User: The target is H/ACA ribonucleoprotein complex subunit 2 from Rhabditida.

Target sequence: MGKRNVSESEMNESAVSANGELEAPTTEKDEYQTLCDLVNPIAQPLANRKLAKKLYKLIKKSSGNNKLLREGIKDVQKELRRNQKGICILAGNVSPIDVYSHIPGICEEKEIPYIYIPSREQLGLAVGHRRPSILIFIKPDASYQELYDELAEQLLHLTVEVN

Starting minibinder sequence: MSEEEIIERLRRNPRLEGIKYLLIYVVRRRRRGRPVAIPFLEWFREYLEREDYRDEDERELIRAVKEIVEEYLEEERRAAQ

Backbone model:
């Protein structure tokens, strides 16, 4: 039914108080938007729901192999210092956010595709554990090369290209 | 002093590495025509108000960074009107 990604026109329902009746969010779209509403406003750019689904797919395909998926500030910074090719994914609901706020700057300098997703809890689950995850780096690999290339191209348009 | 010169001076001071990358983020996005969130610039401005800079060379460099952040903040506020 309402198959909306991140559409701003959809939130013009404040005048419909009768819609405020105890109707729970009805779709994964509503749940995703709830997570986005909790994101630190400085965590930009933030993935819309459609992009996030593709990112979670990539994470799951690379998870379980620490040669492909690096997790945590120390390991990700090591890959960045070594100029390794990859995609950097950050969680946007981290407080204090300054623990990794320098990572986007490194990515901009090195032209590494990067993006925020809204929830460190969801990121941890996608990686394959119950504890939250705040920062990962995914290297290219033949087993998911097409998905990786698509995402890297899309993310570079969001983070390093004009408009 | 140009933005590139400020960034290069920041590179030579490991104590300011975090500030360097925050500035690189702002400068690179501006050059590519992408917005920098107003809350980010406001946060960065406050972040720069630390009082633990080591010497006058650091303080001079930080003043230059503050000027850049204020310029970008003014630009983003105008664009948001």
């Amino acid at each position: 039914m309402g198959k909306r990604n991140v559409s701003e026109s959809e939130m013009n329902e404040s005048a419909v108080s009768a819609n405020g009746e105890l109707e729970a969010p009805t779709t994964e779209k509503d749940e995703y938007q709830t997570l986005c509403d909790l994101v630190n406003p400085i965590a930009q750019p933030l993935a819309n729901r459609k992009l996030a689904k593709k990112l979670y797919k990539l994470i799951k395909k690379s998870s379980g192999n620490n040669k492909l998926l690096r997790e945590g500030i120390k390991d990700v910074q090591k890959e960045l210092r070594r100029n390794q090719k990859g995609i950097c994914i950050l969680a946007g609901n981290v407080s204090p956010i300054d623990v990794y706020s320098h990572i986007p700057g490194i990515c901009e300098e090195k032209e590494i595709p990067y993006i925020y997703i809204p929830s460190r809890e969801q990121l941890g689950l996608a990686v394959g554990h119950r504890r939250p995850s705040i920062l990962i780096f995914i290297k290219p690999d033949a087993s998911y090369q097409e998905l990786y290339d698509e995402l890297a191209e899309q993310l570079l348009h969001l983070t390093v290209e004009v408009n | 002093m140009s933005e590139e010169e400020i960034i290069e001076r920041l590179r030579r001071n490991p104590r300011l590495e975090g500030i360097k990358y925050l500035l690189i983020y702002v400068v690179r996005r501006r050059r590519r025509g992408r917005p920098v969130a107003i809350p980010f610039l406001e946060w960065f401005r406050e972040y720069l108000e630390r009082e633990d800079y080591r010497d006058e060379d650091e303080r001079e460099l930080i003043r230059a960074v503050k000027e850049i952040v204020e310029e970008y903040l003014e630009e983003e506020r105008r664009a948001a009107q």

Model: All the structures and binding outcomes that follow are computed estimates, not measurements.

User: With tyrosine 21 to asparagine and alanine 37 to leucine, is the binder predicted to be poorer than its parent, the starting design?

Model: Yes, far poorer. Tyr21, in the binder's second helix, lies against target His102, Gly105 and Ile106, while Ala37 in the third grazes target Pro41 and Gln44. The variant has no reliable pose. Losing the broad ring could explain this, but the leucine may also contribute.

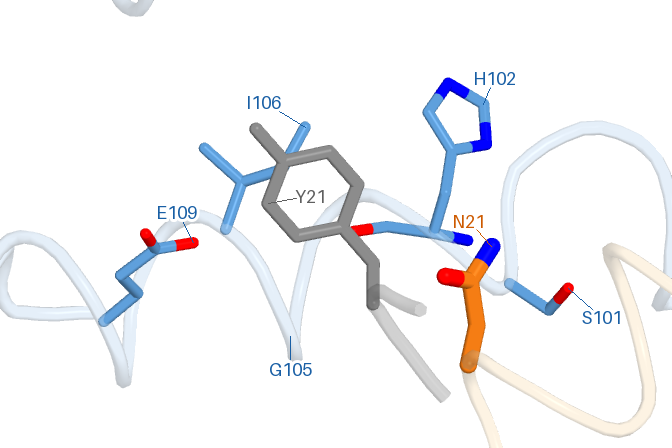
Tyrosine 21 to asparagine near target His102, Gly105 and Ile106, with the old side chain gray, the new one orange and target residues blue. Throughout, dashed lines are the polar contacts of just the one model drawn; a bond that most other predictions lack is treated as absent in the text.

User: Should I expect arginine 29 to methionine with arginine 32 to tyrosine to boost binding?

Model: No, expect a steep decline. These binder loop arginines form salt bridges with target Glu108 and Glu111 respectively, and Arg32 also touches target Val160. The variant cannot be placed with confidence, perhaps because neutral side chains no longer complement that acidic patch.

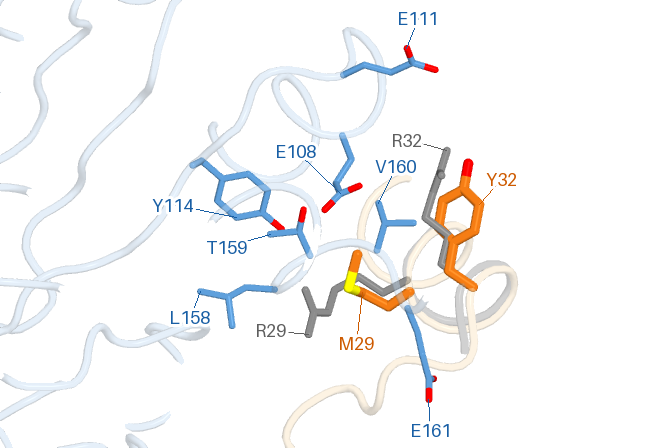
Arginine 29 to methionine and arginine 32 to tyrosine near target Glu108, Glu111 and Val160.

User: Can tyrosine 21 to methionine out-bind the parent in the predictions?

Model: No, it falls far short, and no dependable pose emerges. Methionine is hydrophobic but flexible, so this lone edit suggests that the surface around target His102, Gly105 and Ile106 favors a flat, rigid ring.

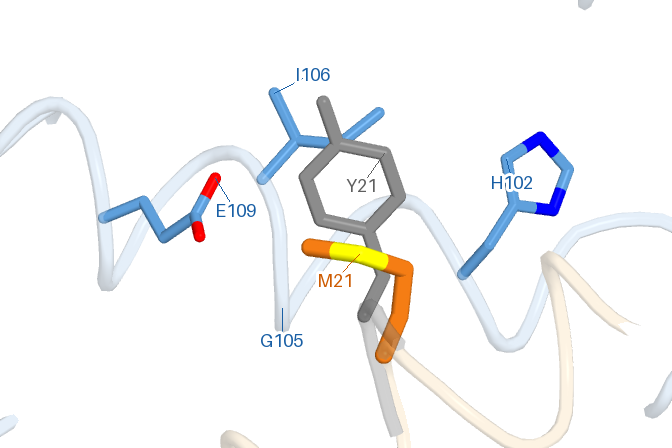
Tyrosine 21 to methionine near target His102, Gly105 and Ile106.

User: Is predicted binding impaired by tyrosine 25 to proline?

Model: Yes, severely. The binder's Tyr25 rests on target Pro104 and hydrogen bonds to the backbone of target Gln44. With proline, the docking becomes uncertain. It removes the ring and hydroxyl and probably distorts the second helix too.

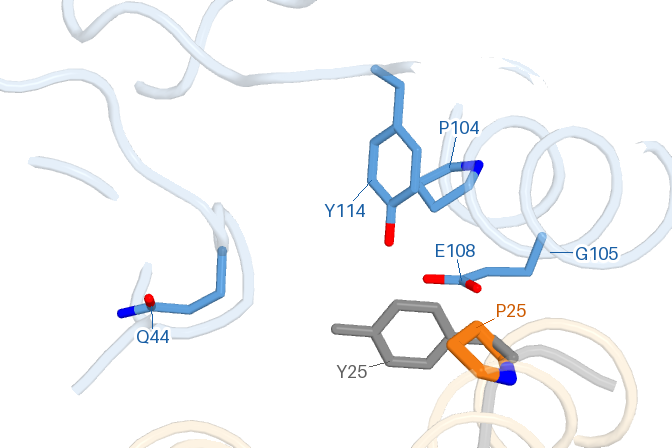
Tyrosine 25 to proline near target Gln44 and Pro104.

User: What happens to modelled affinity with arginine 31 to asparagine and phenylalanine 40 to tyrosine?

Model: It rises, and this variant becomes the parent. Binder loop position 31 has no stable contact either way, and Tyr40 leans on target Ile42 as phenylalanine does. The gains lie elsewhere in the third helix: Trp43 adds a hydrogen bond to target Asp98 and packing with target Ser101, and Arg50 forms a salt bridge with that same aspartate. The helix may sit better, though neither edit can be credited alone.

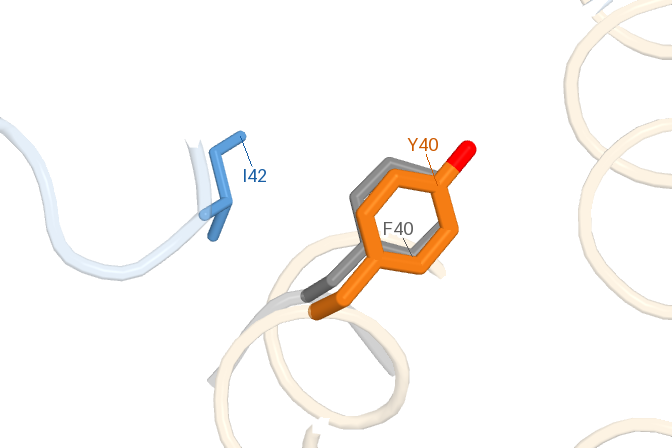
Phenylalanine 40 to tyrosine beside target Ile42.

User: Does glycine 18 to threonine with tryptophan 43 to histidine give a poorer predicted binder?

Model: No, a better one, and both edits carry forward. Thr18 brushes target His102, where glycine has no lasting contact. His43 keeps tryptophan's packing on target Ile97, Asp98 and Ser101, lets go of Ile42, and hydrogen bonds to Ser101 instead of Asp98. A smaller polar ring may suit this partly polar patch, while threonine may steady the second helix.

Elsewhere, binder Tyr40 gains a hydrogen bond to the target's Ser101 backbone, and binder Arg32 pairs backbones with target Asn163. Binder Tyr25 loses its bond to target Gln44.

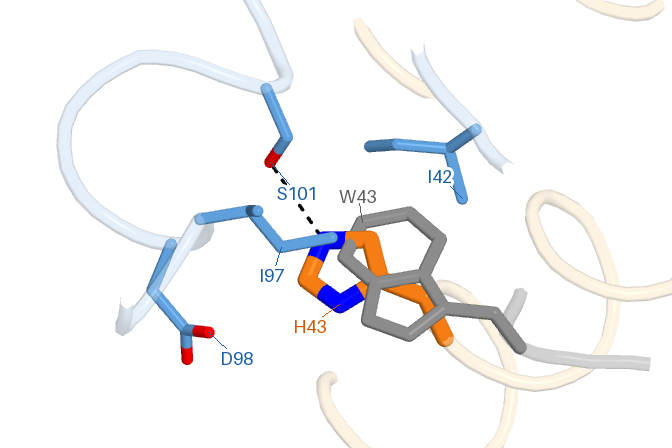
Tryptophan 43 to histidine near target Ile42, Ile97, Asp98 and Ser101.

User: Should I expect a boost from glycine 33 to proline?

Model: No, expect a decline. The backbone of binder Gly33 hydrogen bonds to target Asn163, whereas proline rests against target Glu161. Neighboring Arg32 loses its hold on target Val160 and Asn163, although Arg29 gains a hydrogen bond to target Tyr114. Proline is rigid and lacks an amide hydrogen, which may fit this loop poorly.

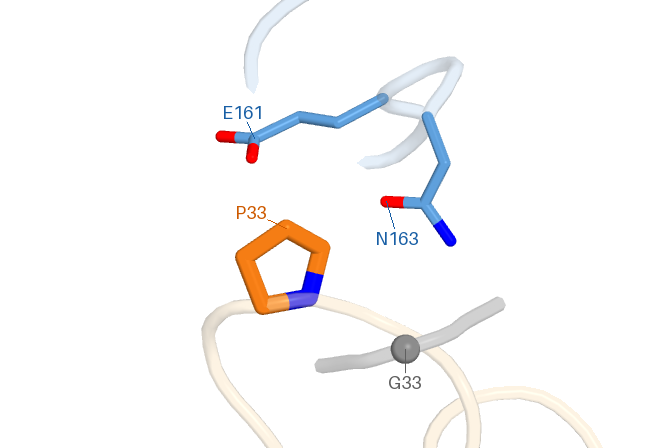
Glycine 33 to proline near target Glu161 and Asn163, with the old binder laid onto the new pose.

User: Can valine 36 to alanine out-bind the parent, as modelled?

Model: Yes, it can, and it becomes the new parent. Neither side chain at this third-helix position steadily touches the target here. Binder Leu22 gains packing with target His102, while binder Arg32 loses hydrogen bonds to target Val160 and Asn163. These contacts offer no clear explanation, though alanine's greater preference for helices could help.

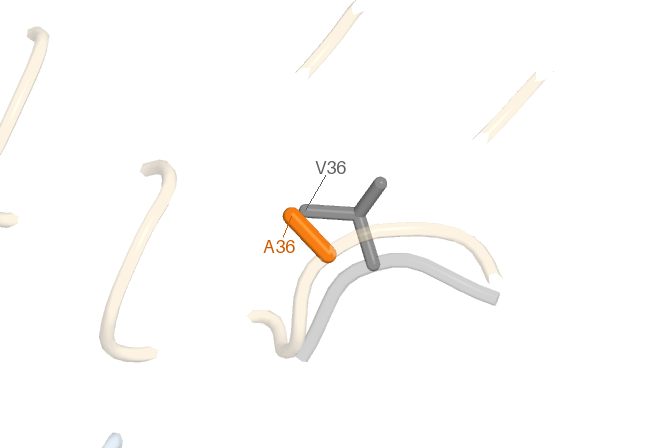
Valine 36 to alanine, with no target residue close enough to draw.

User: Does phenylalanine 44 to valine impair predicted binding?

Model: No, it is about preserved, and the parent stays. Binder position 44, in the third helix, has no consistent target contact before or after, which may explain the tolerance. Binder Tyr25 and Arg29 pick up target Glu108, and Arg29 bonds to the target's Thr159 backbone, while binder Arg34 releases the target's Glu161 backbone.

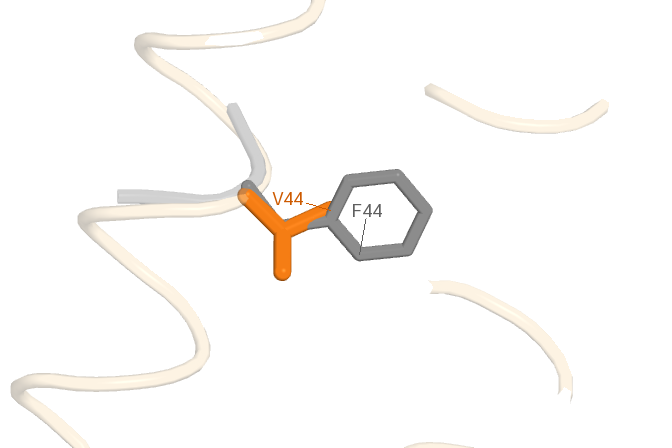
Phenylalanine 44 to valine, with no target residue close enough to draw.

User: What happens to computed affinity with arginine 11 to histidine and tyrosine 21 to arginine?

Model: It falls sharply. Arg11, in the binder's first helix, forms a salt bridge with target Glu109 that the shorter, mostly neutral histidine does not keep. Arg21 still lies against target His102 and Ile106 and hydrogen bonds to Gln77 and His102, but leaves Gly105. Either loss could matter, and the result again fits a preference for tyrosine's ring.

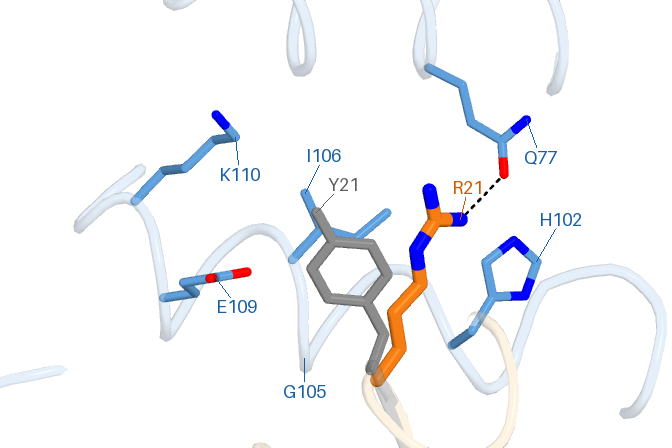
Tyrosine 21 to arginine near target Gln77, His102, Gly105 and Ile106.

User: Is the proline 39 to alanine variant predicted to be a poorer binder?

Model: No, a better one, so it takes over as parent. Both residues contact target Pro41, but alanine may let the third helix settle more favorably. Binder Tyr21 gains a hydrogen bond to target Glu109, and binder Arg30 gains a salt bridge with target Glu108 and a bond to the Thr159 backbone. In exchange, binder Arg32 and Arg34 give up contacts with target Val160 and Glu161 respectively.

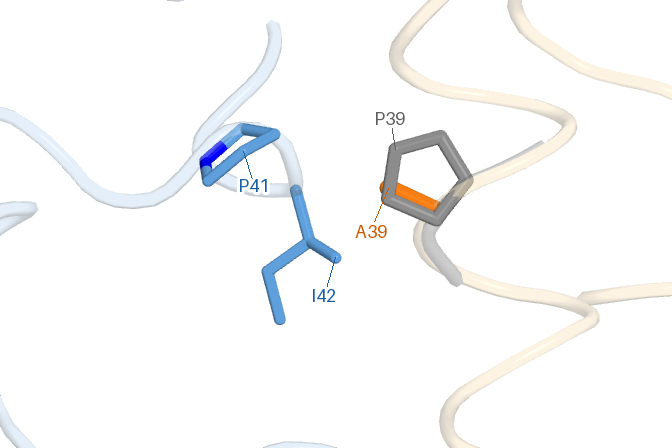
Proline 39 to alanine near target Pro41 and Ile42.

User: Should I expect alanine 36 to phenylalanine with arginine 50 to glutamate to boost binding?

Model: No, expect a large decline. In this parent, Ala36 nestles against target Gln44, which the bulky phenylalanine only skims. Glu50 loses the salt bridge with target Asp98 and may be repelled by it. The binder shifts: its Arg29 and Arg32 replace Arg30 at target Glu108, and its Tyr25 leaves target Gly105 while bonding to the Gln44 backbone. Crowding, charge reversal or both could be responsible.

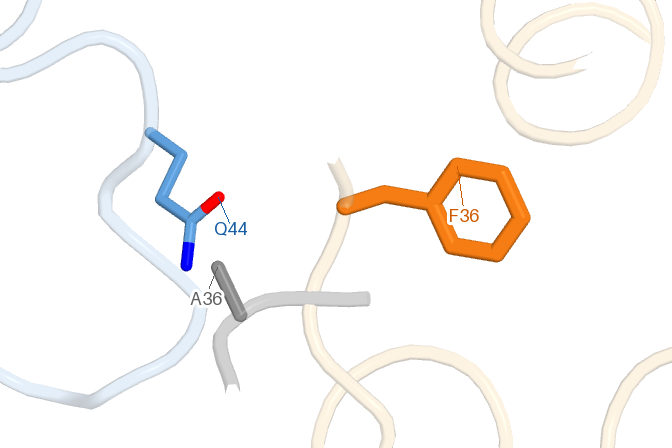
Alanine 36 to phenylalanine beside target Gln44, with the old binder laid onto the new pose.

User: Is aspartate 55 to serine predicted to out-bind the parent?

Model: No, it roughly ties, so the edit is not kept. Neither residue at this binder loop position engages the target steadily, so its charge seems to matter little.

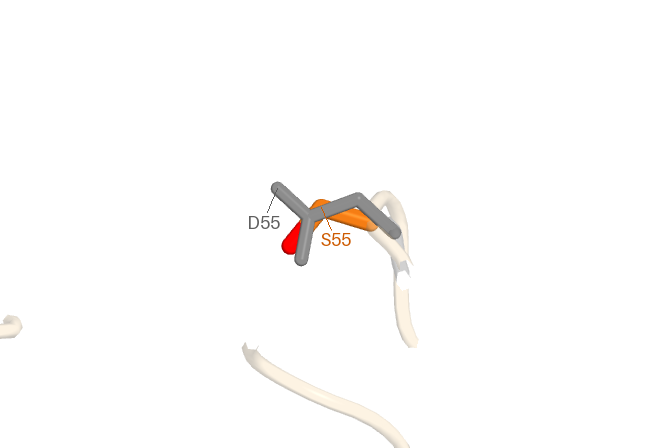
Aspartate 55 to serine, with no target residue close enough to draw.

User: Is modelled binding impaired by arginine 28 to leucine with asparagine 31 to aspartate?

Model: Yes, it is impaired. Leu28, in the second helix, keeps arginine's packing against target Glu108 but cannot supply its hydrogen bond to that residue's backbone. Asp31 loses asparagine's faint contact with target Gln44. Both edits also make the binder more negative, which probably suits this acidic region poorly.

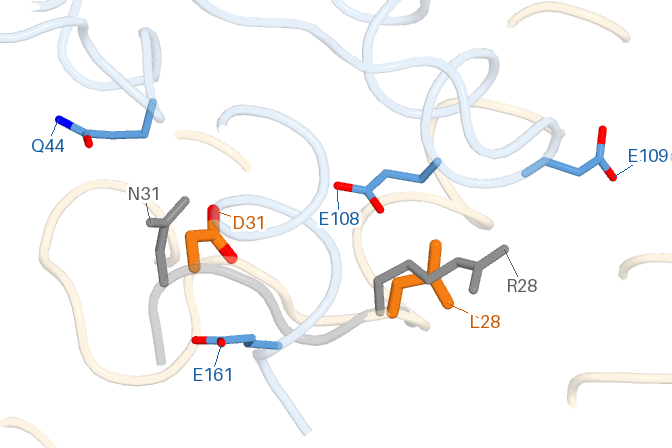
Arginine 28 to leucine and asparagine 31 to aspartate near target Gln44, Glu108 and Glu109.

User: What happens to predicted affinity with arginine 29 to glutamine and histidine 43 to valine?

Model: It drops a long way. Gln29 hydrogen bonds to target Glu108, replacing Arg29's backbone bond to target Asn163. Val43 touches only target Asp98, losing Ile97 and Ser101, plausibly because it is short and cannot hydrogen bond through its side chain. The pose moves, and binder Arg30 loses target Glu108 and Thr159. New salt bridges from binder Lys20 to target Glu109 and binder Arg32 to target Glu108 apparently do not compensate. The two edits' effects cannot be separated.

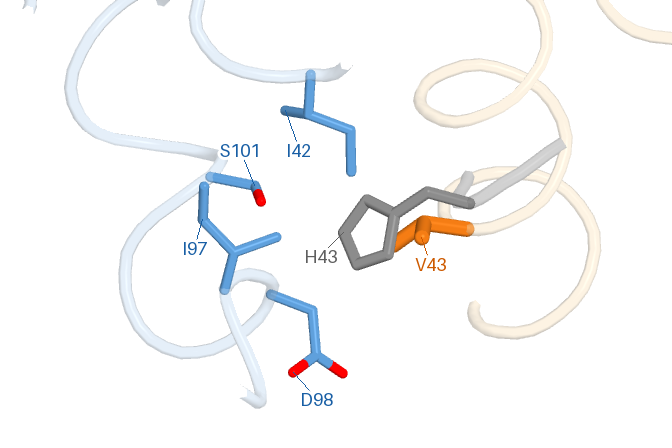
Histidine 43 to valine near target Ile97, Asp98 and Ser101.

User: Which design comes out best overall?

Model: The proline 39 to alanine variant, which also inherits Thr18, Asn31, Ala36, Tyr40 and His43. It has a confidently modelled interface and is predicted to bind far better than the starting design.

Its sequence: MSEEEIIERLRRNPRLETIKYLLIYVVRRRNRGRPAAIAYLEHFREYLEREDYRDEDERELIRAVKEIVEEYLEEERRAAQ

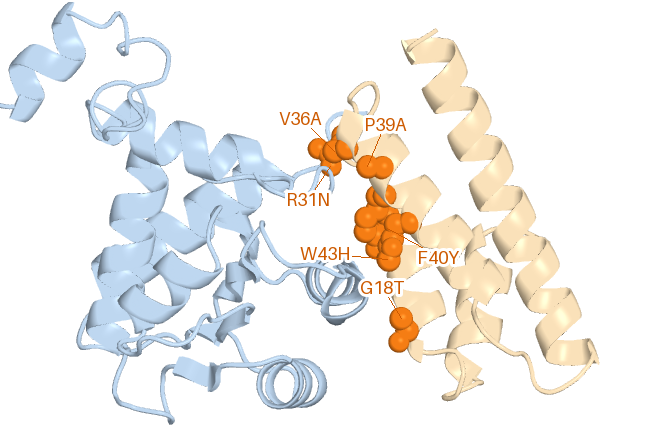
The final complex, with the target pale blue, the binder pale orange and the side chains that differ from the start as orange spheres.

User: What does this target want from a binder?

Model: The predictions favor tyrosines at binder positions 21 and 25, covering target Pro104, Gly105 and Ile106, with Thr18 and Leu22 against target His102. Around that core, they favor arginines facing the target's acids: binder Arg11 at Glu109, Arg28 and Arg30 at Glu108, and Arg50 at Asp98. Much of the evidence for these charges comes from paired edits.

In the binder's third helix, they favor small residues at 36 and 39, beside target Gln44 and Pro41. Hydrogen-bonding rings at 40 and 43 both reach target Ser101, though each arrives alongside another edit. Binder positions 44 and 55 tolerate the replacements tried.

The predictions argue against giving up Tyr21, placing proline at binder position 25 or 33, and, less certainly, adding bulk at 36, shrinking 43 to valine or stripping positive charge from the interface.